Replacing interface residues in a nanobody against a DUF4886 protein

The target is a DUF4886 domain-containing protein from the PVC group of bacteria, possibly a single domain of it: MIAIIRKYAPQAEIVVHQTWAYRDDHPVGGTKGFVSTDDMYRKVRTAYDAFCQAKGVRLIPSGDAMEAARRDPAWGKFVPDPAFDPRTAVYPALPTEKRSLHSGYTWRKDPKSGAFRLGEDKFHANTQGIYLLGCVWFEFFYDTSVVGNVFVPKGVSAEDAAVLQRVAHRVVGEKQRPALLP

The starting binder is a nanobody, numbered sequentially rather than by an antibody scheme: QVQLQESGGGLVQAGGSLKLSCTASGLLFDIIGMGWFRQIARKKREFVASIGTLGGTTNYLDSVKGRFIISRDDAKNTLYLQMNSLKPEDTAVYYCAAMDLGTVGGKRKYSLYWGQGTQVTVSS

Modelled complex:
Amino acid sequence: MIAIIRKYAPQAEIVVHQTWAYRDDHPVGGTKGFVSTDDMYRKVRTAYDAFCQAKGVRLIPSGDAMEAARRDPAWGKFVPDPAFDPRTAVYPALPTEKRSLHSGYTWRKDPKSGAFRLGEDKFHANTQGIYLLGCVWFEFFYDTSVVGNVFVPKGVSAEDAAVLQRVAHRVVGEKQRPALLP
Amino acid sequence: QVQLQESGGGLVQAGGSLKLSCTASGLLFDIIGMGWFRQIARKKREFVASIGTLGGTTNYLDSVKGRFIISRDDAKNTLYLQMNSLKPEDTAVYYCAAMDLGTVGGKRKYSLYWGQGTQVTVSS
């Protein structure tokens, strides 16, 4: 695909969007070729970095940003809700999962019966995760700092937005670090 | 402002080991990379090793790869260089470096900070 695009649209820049590790409570072991979510991150990062280097294309570091947030002292890993049991939960109960960047749990309504079923999604980004990724894309494509940007979408507090802006700024800035410190 | 202080240098016999430390103070959340450089007598300062903020990306000068191990402890704001199988040609002043990332006029601004250096002497 890259060779075809370069031949027929040489004015276009090809970029690759880095995917991210599953949430820490995802049962990744055995069935996906990963032994943990930390192992998943390491393998994903290595594969995308090697591919982008070999093809001479830039990488949008979204997976690095999701990991950097988990390691940031102002954000950290998500906090599970010990009072929530997904096997016994009744609509509309949802857990309080502080600092989650992944969807977690959602109620789905059967359109025929009207019955509600609890769905699980520990890999797609939630509203806060999408905001972080948007900050990464903003810095990457506009080559400017997102720090201090006043846009805060519904579902993200101003305090959380400021932390996620700094995480995005650091990740994009590190990816573009001058060669003076290899 | 970032301030860097090295320690752990000294005299060691060839084949020996030393562990250098560099303690950083200031706005550590803006540090996007750290590393070690060295200056051998009558030569330009040369890159030795670097480590990124996620701790997964390291780079080494070819002549030290496999002998030196860079690491960082973010809880202590400290950078380390474990130097094993030391050779007389490793004799140098070792400098800690840190790259700070800021925002000026809506743009990223990179600043490189240096420590004062620590002497490593490897006798034959």
């Amino acid at each position: 695909m890259i060779a075809i695009i370069r031949k027929y649209a040489p004015q276009a820049e090809i970029v690759v969007h880095q995917t991210w590790a599953y949430r820490d409570d995802h049962p990744v072991g055995g069935t996906k070729g990963f032994v943990s979510t930390d192992d998943m991150y390491r393998k994903v990062r290595t594969a995308y970095d090697a591919f982008c280097q070999a093809k001479g294309v830039r990488l949008i570091p979204s997976g690095d940003a999701m990991e950097a947030a988990r390691r940031d002292p102002a954000w950290g890993k998500f906090v599970p809700d010990p009072a929530f049991d997904p096997r016994t939960a009744v609509y509309p109960a949802l857990p309080t999962e502080k600092r989650s960047l992944h969807s977690g749990y959602t109620w789905r309504k059967d359109p025929k019966s009207g019955a509600f079923r609890l769905g699980e999604d520990k890999f797609h980004a939630n509203t806060q995760g999408i905001y972080l990724l948007g900050c990464v894309w903003f810095e990457f494509f506009y080559d400017t700092s997102v720090v201090g940007n006043v846009f805060v979408p519904k579902g993200v507090s101003a305090e959380d937005a400021a932390v996620l802006q700094r995480v995005a700024h650091r990740v994009v800035g590190e990816k573009q670090r001058p060669a003076l410190l290899p | 402002q970032v301030q860097l202080q090295e320690s752990g240098g000294g005299l060691v016999q060839a084949g020996g080991s030393l562990k250098l430390s560099c303690t950083a103070s200031g706005l550590l959340f803006d540090i996007i990379g750290m590393g070690w450089f060295r200056q051998i007598a009558r030569k330009k300062r040369e890159f030795v090793a670097s480590i990124g903020t996620l701790g997964g990306t390291t780079n080494y000068l070819d002549s030290v790869k496999g002998r030196f191990i860079i690491s960082r402890d973010d809880a202590k704001n400290t950078l380390y260089l474990q130097m094993n199988s030391l050779k007389p040609e490793d004799t140098a002043v070792y400098y800690c470096a840190a790259m700070d990332l800021g925002t000026v006029g809506g743009k990223r601004k990179y600043s490189l900070y240096w420590g004062q250096g620590t002497q490593v002497t490897v006798s034959s």

The site combines helices with neighbouring loops. The binder's CDR1 and CDR2 face target helical residues including D64, A68, R170 and E174. CDR3 lies across target H169 and G173, reaching the acidic E139 and D143 on one side and the tail from R177 to P182 on the other. Binder framework residues F37 and F47 also rest against that tail.

All structures and binding changes here come from a model's assessment of each interface, and none is measured. Each design is compared with the parent sequence, meaning the best one so far.

If the binder undergoes L54F and M99E, its complex with the target is predicted to form less readily. In CDR2, F54 keeps the contact with target A68 but trades D64 for R170 and V171. In CDR3, methionine lies along target R177, P178 and L181, whereas glutamate forms a salt bridge with R177 and touches L180. The new charge pair may not repay the lost nonpolar packing, though either replacement could be responsible. Neither is kept.

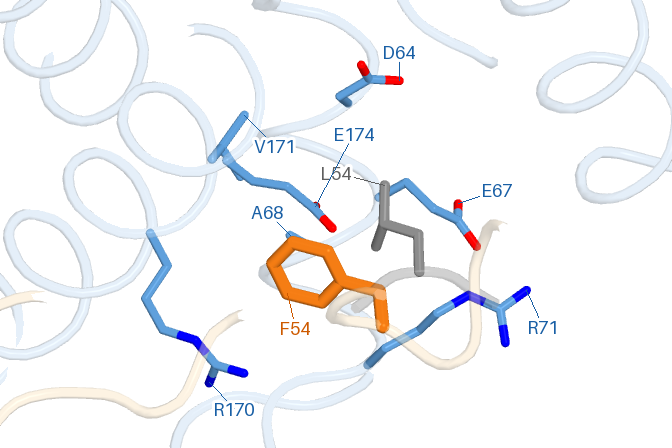
L54F near target D64, A68, R170 and V171, with the old side chain gray, the new one orange and target residues blue. Each close-up shows one of several predicted models, with close polar atoms joined by dashes; the text follows the consensus of the predictions, so the two can differ.

Under the G55L and G102N variant, interaction with the target is predicted to be favoured. Glycine 55 in CDR2 has no steady contact, but leucine packs against target R45, D64, E174 and K175, with backbone hydrogen bonds to R45 and E174. Charged side chains have hydrocarbon stems on which a leucine can rest. N102, like the glycine before it, only grazes target H169, so L55 is the likelier contributor. Both replacements enter the parent sequence.

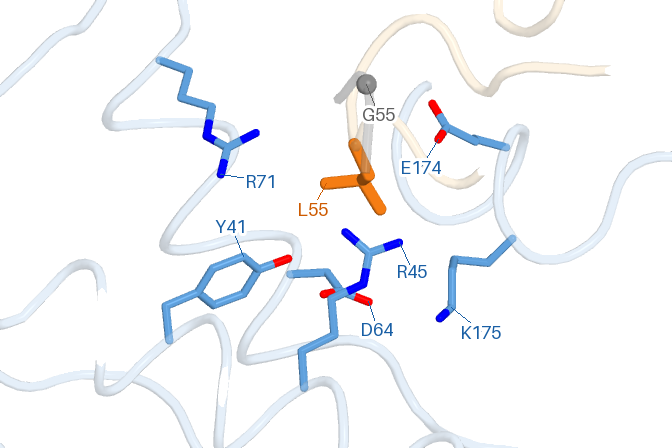
G55L near target R45, D64, E174 and K175, with the old binder laid onto the new pose.

What is modeled next is G52P with L101T, and it appears to impair binding. Position 52 in CDR2 hardly meets the target in either form. In CDR3, T101 exchanges leucine's packing on target H169 for a backbone hydrogen bond and a contact with G173. Binder F29 and D30 also lose their bonds to target R166. A polar residue may suit 101 poorly, or proline may strain CDR2. The parent stands.

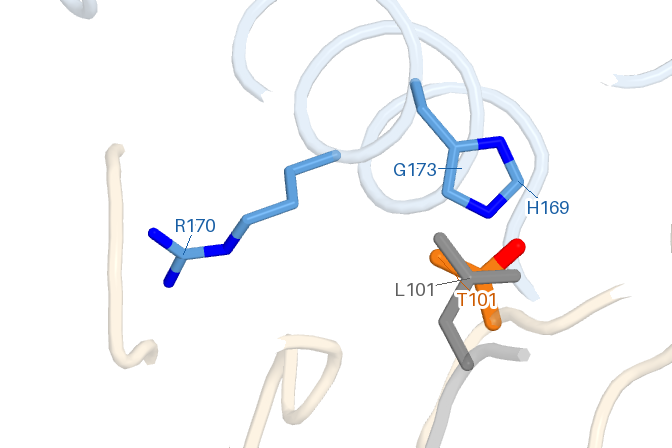
L101T beside target H169, R170 and G173.

With L54K and L101V, the complex is expected to form more readily. V101 is about the size of threonine but nonpolar, and it preserves the packing on target H169. K54 keeps a backbone hydrogen bond to target E174 and lies against R170, an awkward pairing of positive charges. Binder I32, T53 and L55 gain contacts nearby, but the new side chains themselves offer no clear explanation. Both are carried forward.

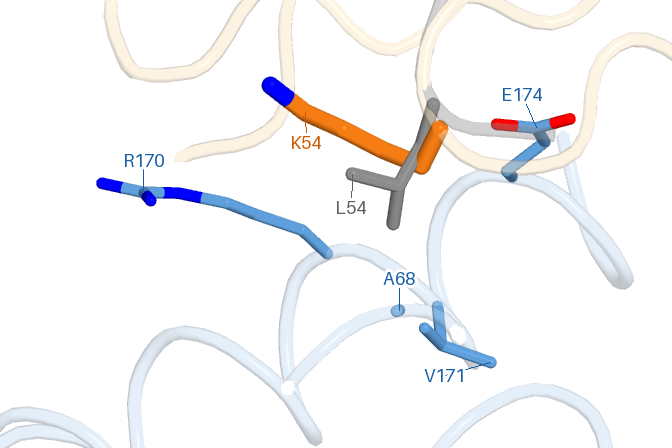
L54K near target A68, R170, V171 and E174.

Under the N102R and G106E variant, the predicted interaction is strongly disfavoured. The model cannot place this binder reliably, so only the parent's contacts offer clues. There, the backbone of N102 bonds to target H169, and that of G106 to target T144 and S145. Such a close approach of CDR3 may leave no room for a side chain at 106. The design is dropped.

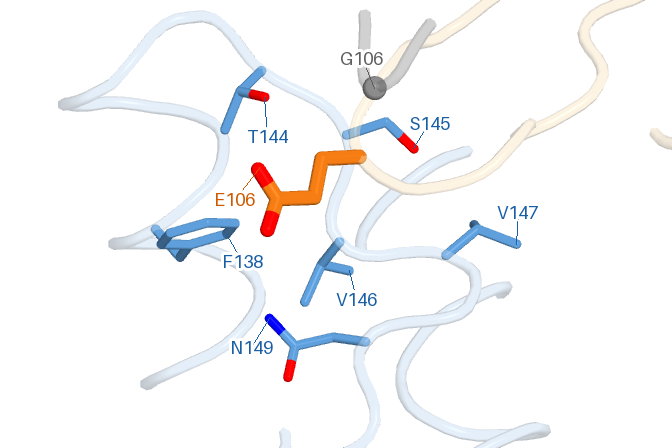
G106E near target T144, S145 and V146, with the variant laid onto the parent's pose.

What is modeled in this case is T57Q with G106Y, and it appears to impair binding severely. Again no dependable pose emerges. The parent's T57, in CDR2, only brushes target R45 and E174. Since both an acidic and an aromatic residue at 106 accompany a large loss, glycine's small size or backbone freedom probably matters, although neither is tested alone. The parent is unchanged.

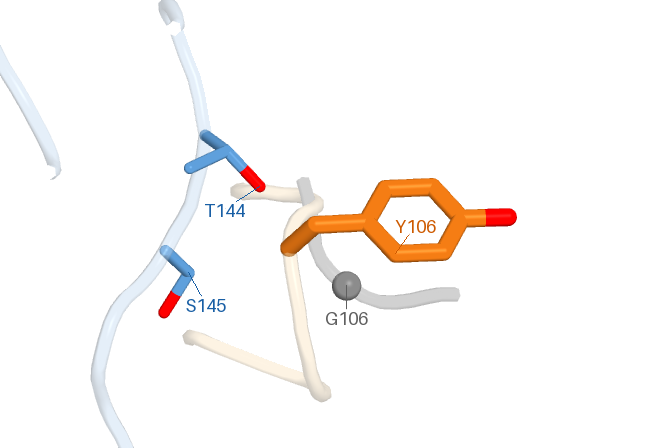
G106Y beside target T144 and S145, with the variant laid onto the parent's pose.

If the binder undergoes G33D and L55P, the complex is predicted to form much less readily. In CDR1, D33 gains a salt bridge to target R177 where glycine scarcely reached L181. P55, however, loses all of leucine's steady contacts, and the binder shifts on the target. Proline lacks both leucine's reach and a backbone amide hydrogen, which plausibly unseats CDR2. Neither replacement is retained.

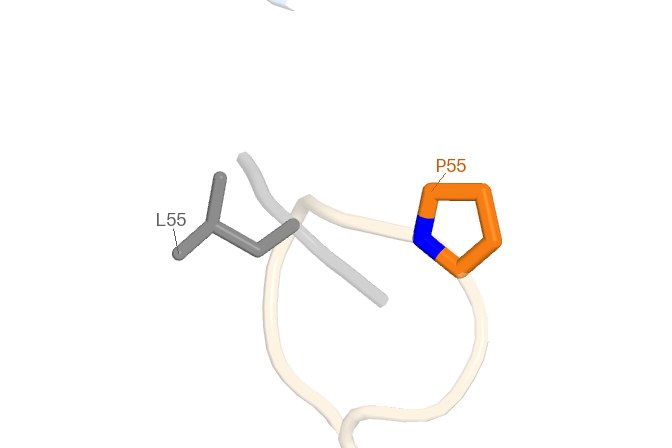
L55P, with the old binder laid onto the new pose and no target residue near enough to draw.

Under the L55F and M99E variant, the computed interaction is heavily disfavoured. No trustworthy arrangement is found. This pair alters both the leucine against target D64, V171, E174 and K175 and the methionine along the target's tail. M99E accompanied a milder loss in an earlier parent, which hints that a rigid ring at 55 adds to the damage. The design is set aside.

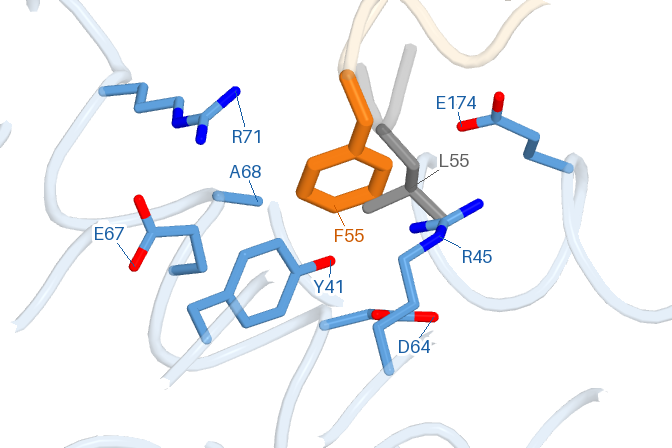
L55F among target Y41, R45, D64, R71 and E174.

Modeling L55Y with V101L suggests greatly impaired binding. The position of the binder is again uncertain. Leucine at 101 merely restores the starting residue, which packed on target H169 as valine does. Suspicion therefore falls on Y55: as with phenylalanine, a flat ring may not fit where a branched aliphatic side chain does. The parent stays.

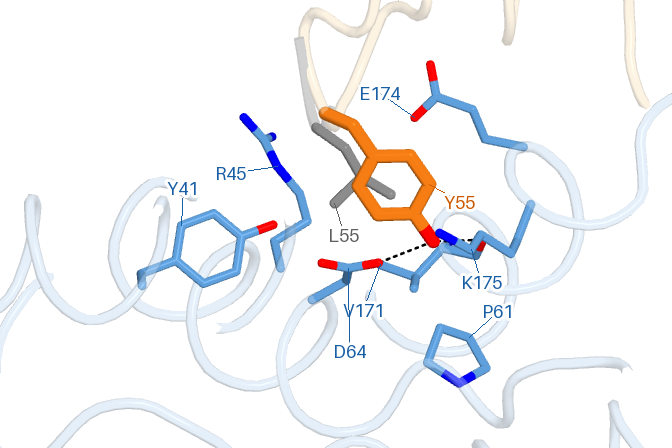
L55Y among target R45, D64, V171, E174 and K175.

If the binder undergoes K107Y and L112V, its complex is expected to form far less readily. There is no reliable pose, and the parent's contacts do not explain the loss. Both CDR3 residues make only glancing contact, K107 with target D143 to S145 and L112 with target L180 and L181. They may help shape the loop, and both stay as they are.

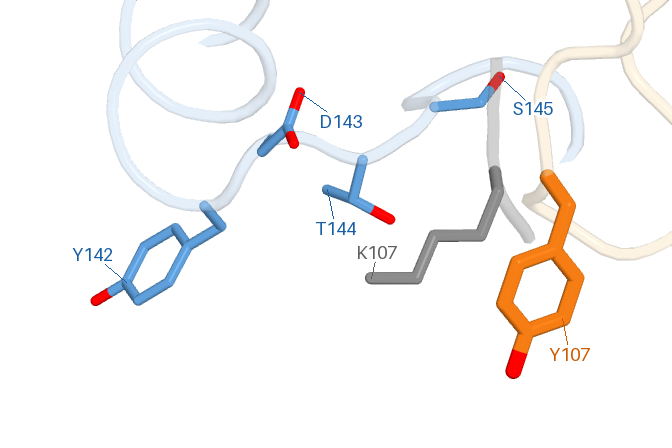
K107Y near target Y142, D143, T144 and S145, with the variant laid onto the parent's pose.

Under the F29Y and G33R variant, interaction is predicted to be favoured. F29 offers only a backbone hydrogen bond to target R170, whereas tyrosine, with its added hydroxyl, packs on R170 and hydrogen-bonds to both it and D72. R33 reaches where glycine cannot, forming a salt bridge with target E174, bonding to the backbone of P182 and lying against R177 and L181. These gains seem to outweigh the like charge of R177. Binder L55 also settles against target Y41, E67 and A68. The two CDR1 replacements share the credit and join the parent sequence.

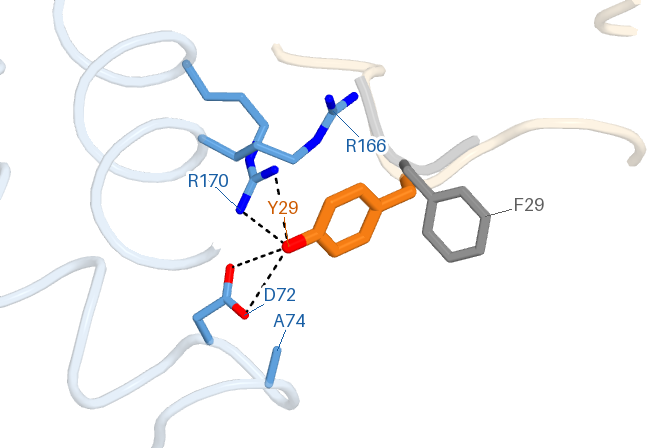
F29Y near target D72, A74, R166 and R170.

What is modeled here is Y29L with R108L, and it appears to weaken binding sharply. L29 cannot make tyrosine's side-chain hydrogen bonds and is left skimming target R170. In CDR3, R108 forms salt bridges with target E139 and D143 and bonds to the backbone of E139 and T144. Leucine only packs against D143 to S145, probably leaving this acidic patch without a partner. The design is not kept.

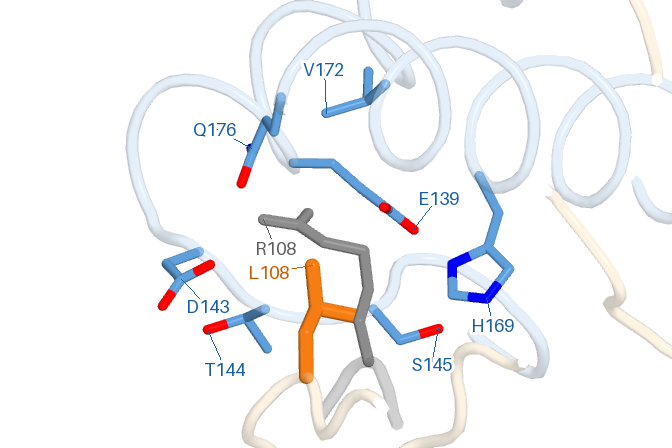
R108L near target E139, D143, T144, S145 and H169.

With M99N and R108K, the complex is predicted to form much less readily. The model settles on no convincing pose. Lysine keeps the positive charge but lacks arginine's broad, flat group, which can donate several hydrogen bonds at once. Asparagine is shorter and more polar than the methionine on target R177, P178 and L181. Either could explain the loss, and the parent keeps both residues.

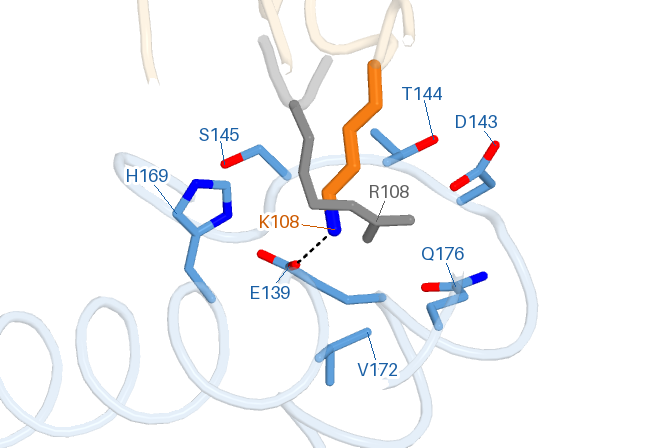
R108K near target E139, D143, T144 and H169.

Under the V101L and Y110V variant, the modeled interaction is disfavoured. L101 touches target H169 and R170 just as valine does. The larger change in contacts is at 110, where tyrosine packs on target G173, R177 and P178 and hydrogen-bonds to the G173 backbone. Valine reaches only R177 and L180. A target glycine leaves its backbone exposed, which likely suits a ring with a hydroxyl. Binder Y29 also loses its bonds, and the parent stands.

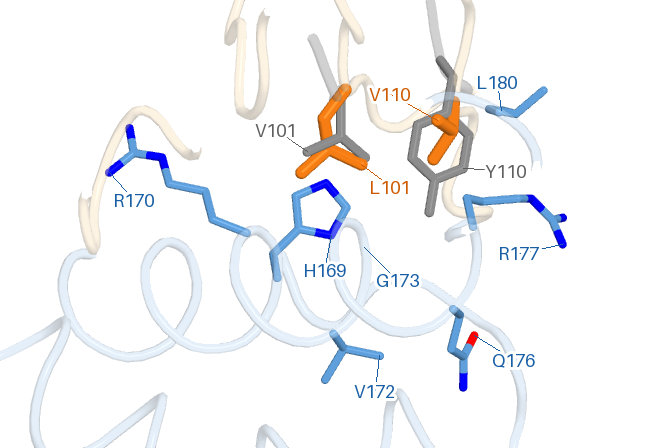
Y110V and V101L near target H169, R170, G173, R177 and L180.

Modeling S50Y with N59F points to impaired binding. In the parent, both CDR2 residues hydrogen-bond to the backbone of target P182, the last residue of the sequence shown. Y50 barely reaches target E174 and Q176, F59 has no lasting contact, and binder R33 loses its salt bridge. Small polar side chains seem to hold the tail better than rings do. Neither replacement is adopted.

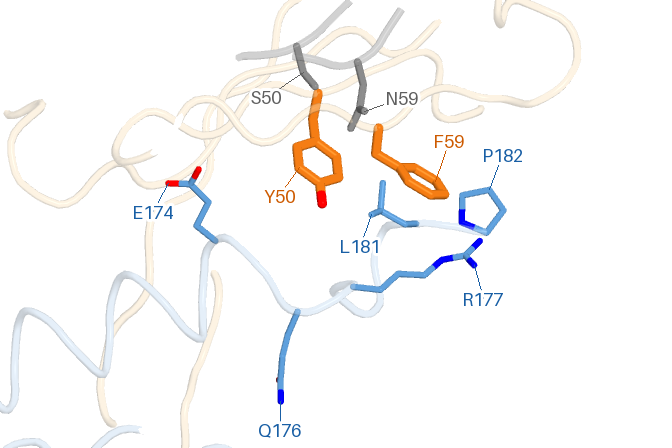
S50Y and N59F near target E174, Q176, L181 and P182.

If the binder undergoes N102R and L112F, the complex is expected to form less readily. F112 extends leucine's contact with target L181 to L180 and P182, but R102 loses the backbone hydrogen bond to target H169. The salt bridges from binder D30 to target R166 and binder R33 to target E174 also disappear. Extra packing in one place may come at the cost of fit elsewhere. The design is dropped.

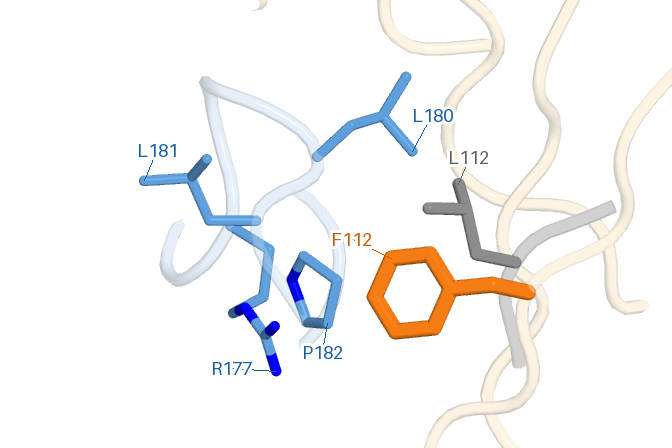
L112F beside target R177, L180, L181 and P182.

Under the L55K and K107Q variant, the predicted interaction is strongly disfavoured. No pose can be trusted. The parent's L55 lies against target Y41, D64, E67, A68 and R71. Lysine might seem suited to the acids, but it would also bring its charge near target R45 and R71. K107 makes little contact, yet its earlier replacement also accompanied a large loss, so the cause remains open. The parent is retained.

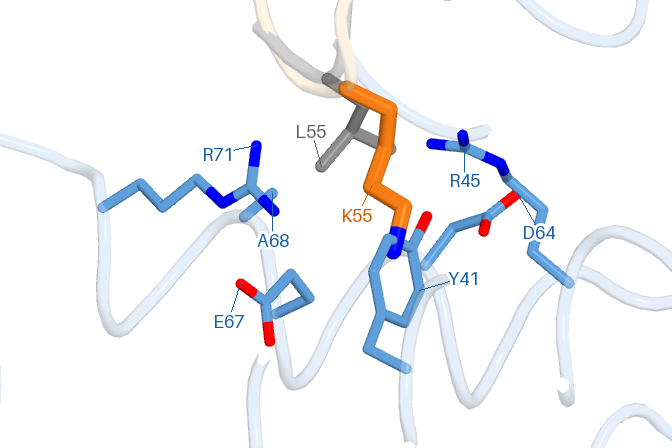
L55K among target Y41, R45, D64, E67, A68 and R71, with the variant laid onto the parent's pose.

The best design carries F29Y, G33R, L54K, G55L, L101V and G102N. Its interface is modeled with confidence, and it is predicted to bind far better than the starting nanobody.

Its sequence is: QVQLQESGGGLVQAGGSLKLSCTASGLLYDIIRMGWFRQIARKKREFVASIGTKLGTTNYLDSVKGRFIISRDDAKNTLYLQMNSLKPEDTAVYYCAAMDVNTVGGKRKYSLYWGQGTQVTVSS

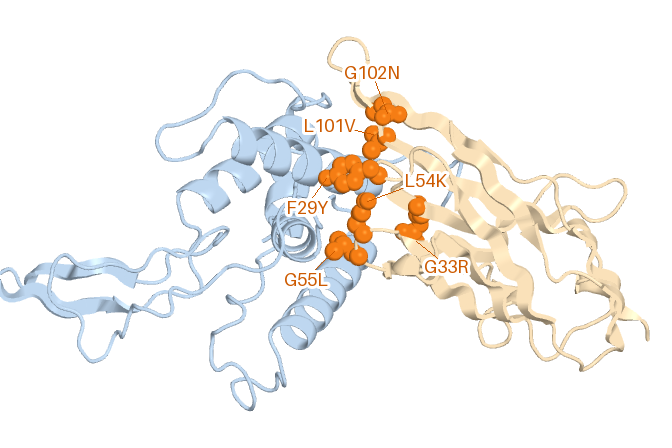
The final complex, with the target pale blue, the binder pale orange and side chains that differ from the start as orange spheres.

Because the replacements come in pairs, preferences at single positions remain inferences. Against the target's helices, the predictions favor leucine at binder position 55, tyrosine at 29 to bond with target D72 and R170, and aspartate at 30 to pair with target R166 and R170. In CDR3 they favor valine at 101 on target H169, glycine at 106 against target T144 and S145, arginine at 108 for target E139 and D143, and tyrosine at 110 over target G173. The target's tail is best met by methionine at 99, small hydrogen-bonding side chains at 50 and 59, and arginine at 33, which also reaches target E174.

The predictions argue against rings, proline or lysine at 55, bulky side chains at 106, polar residues at 99, and leucine or even lysine at 108. They also advise caution at 107 and 112, where light contact does not guarantee freedom to change. Overall, they favor giving side chains to glycines that make little contact, as at 33 and 55, while preserving the backbone bonds and charge pairs of CDR3.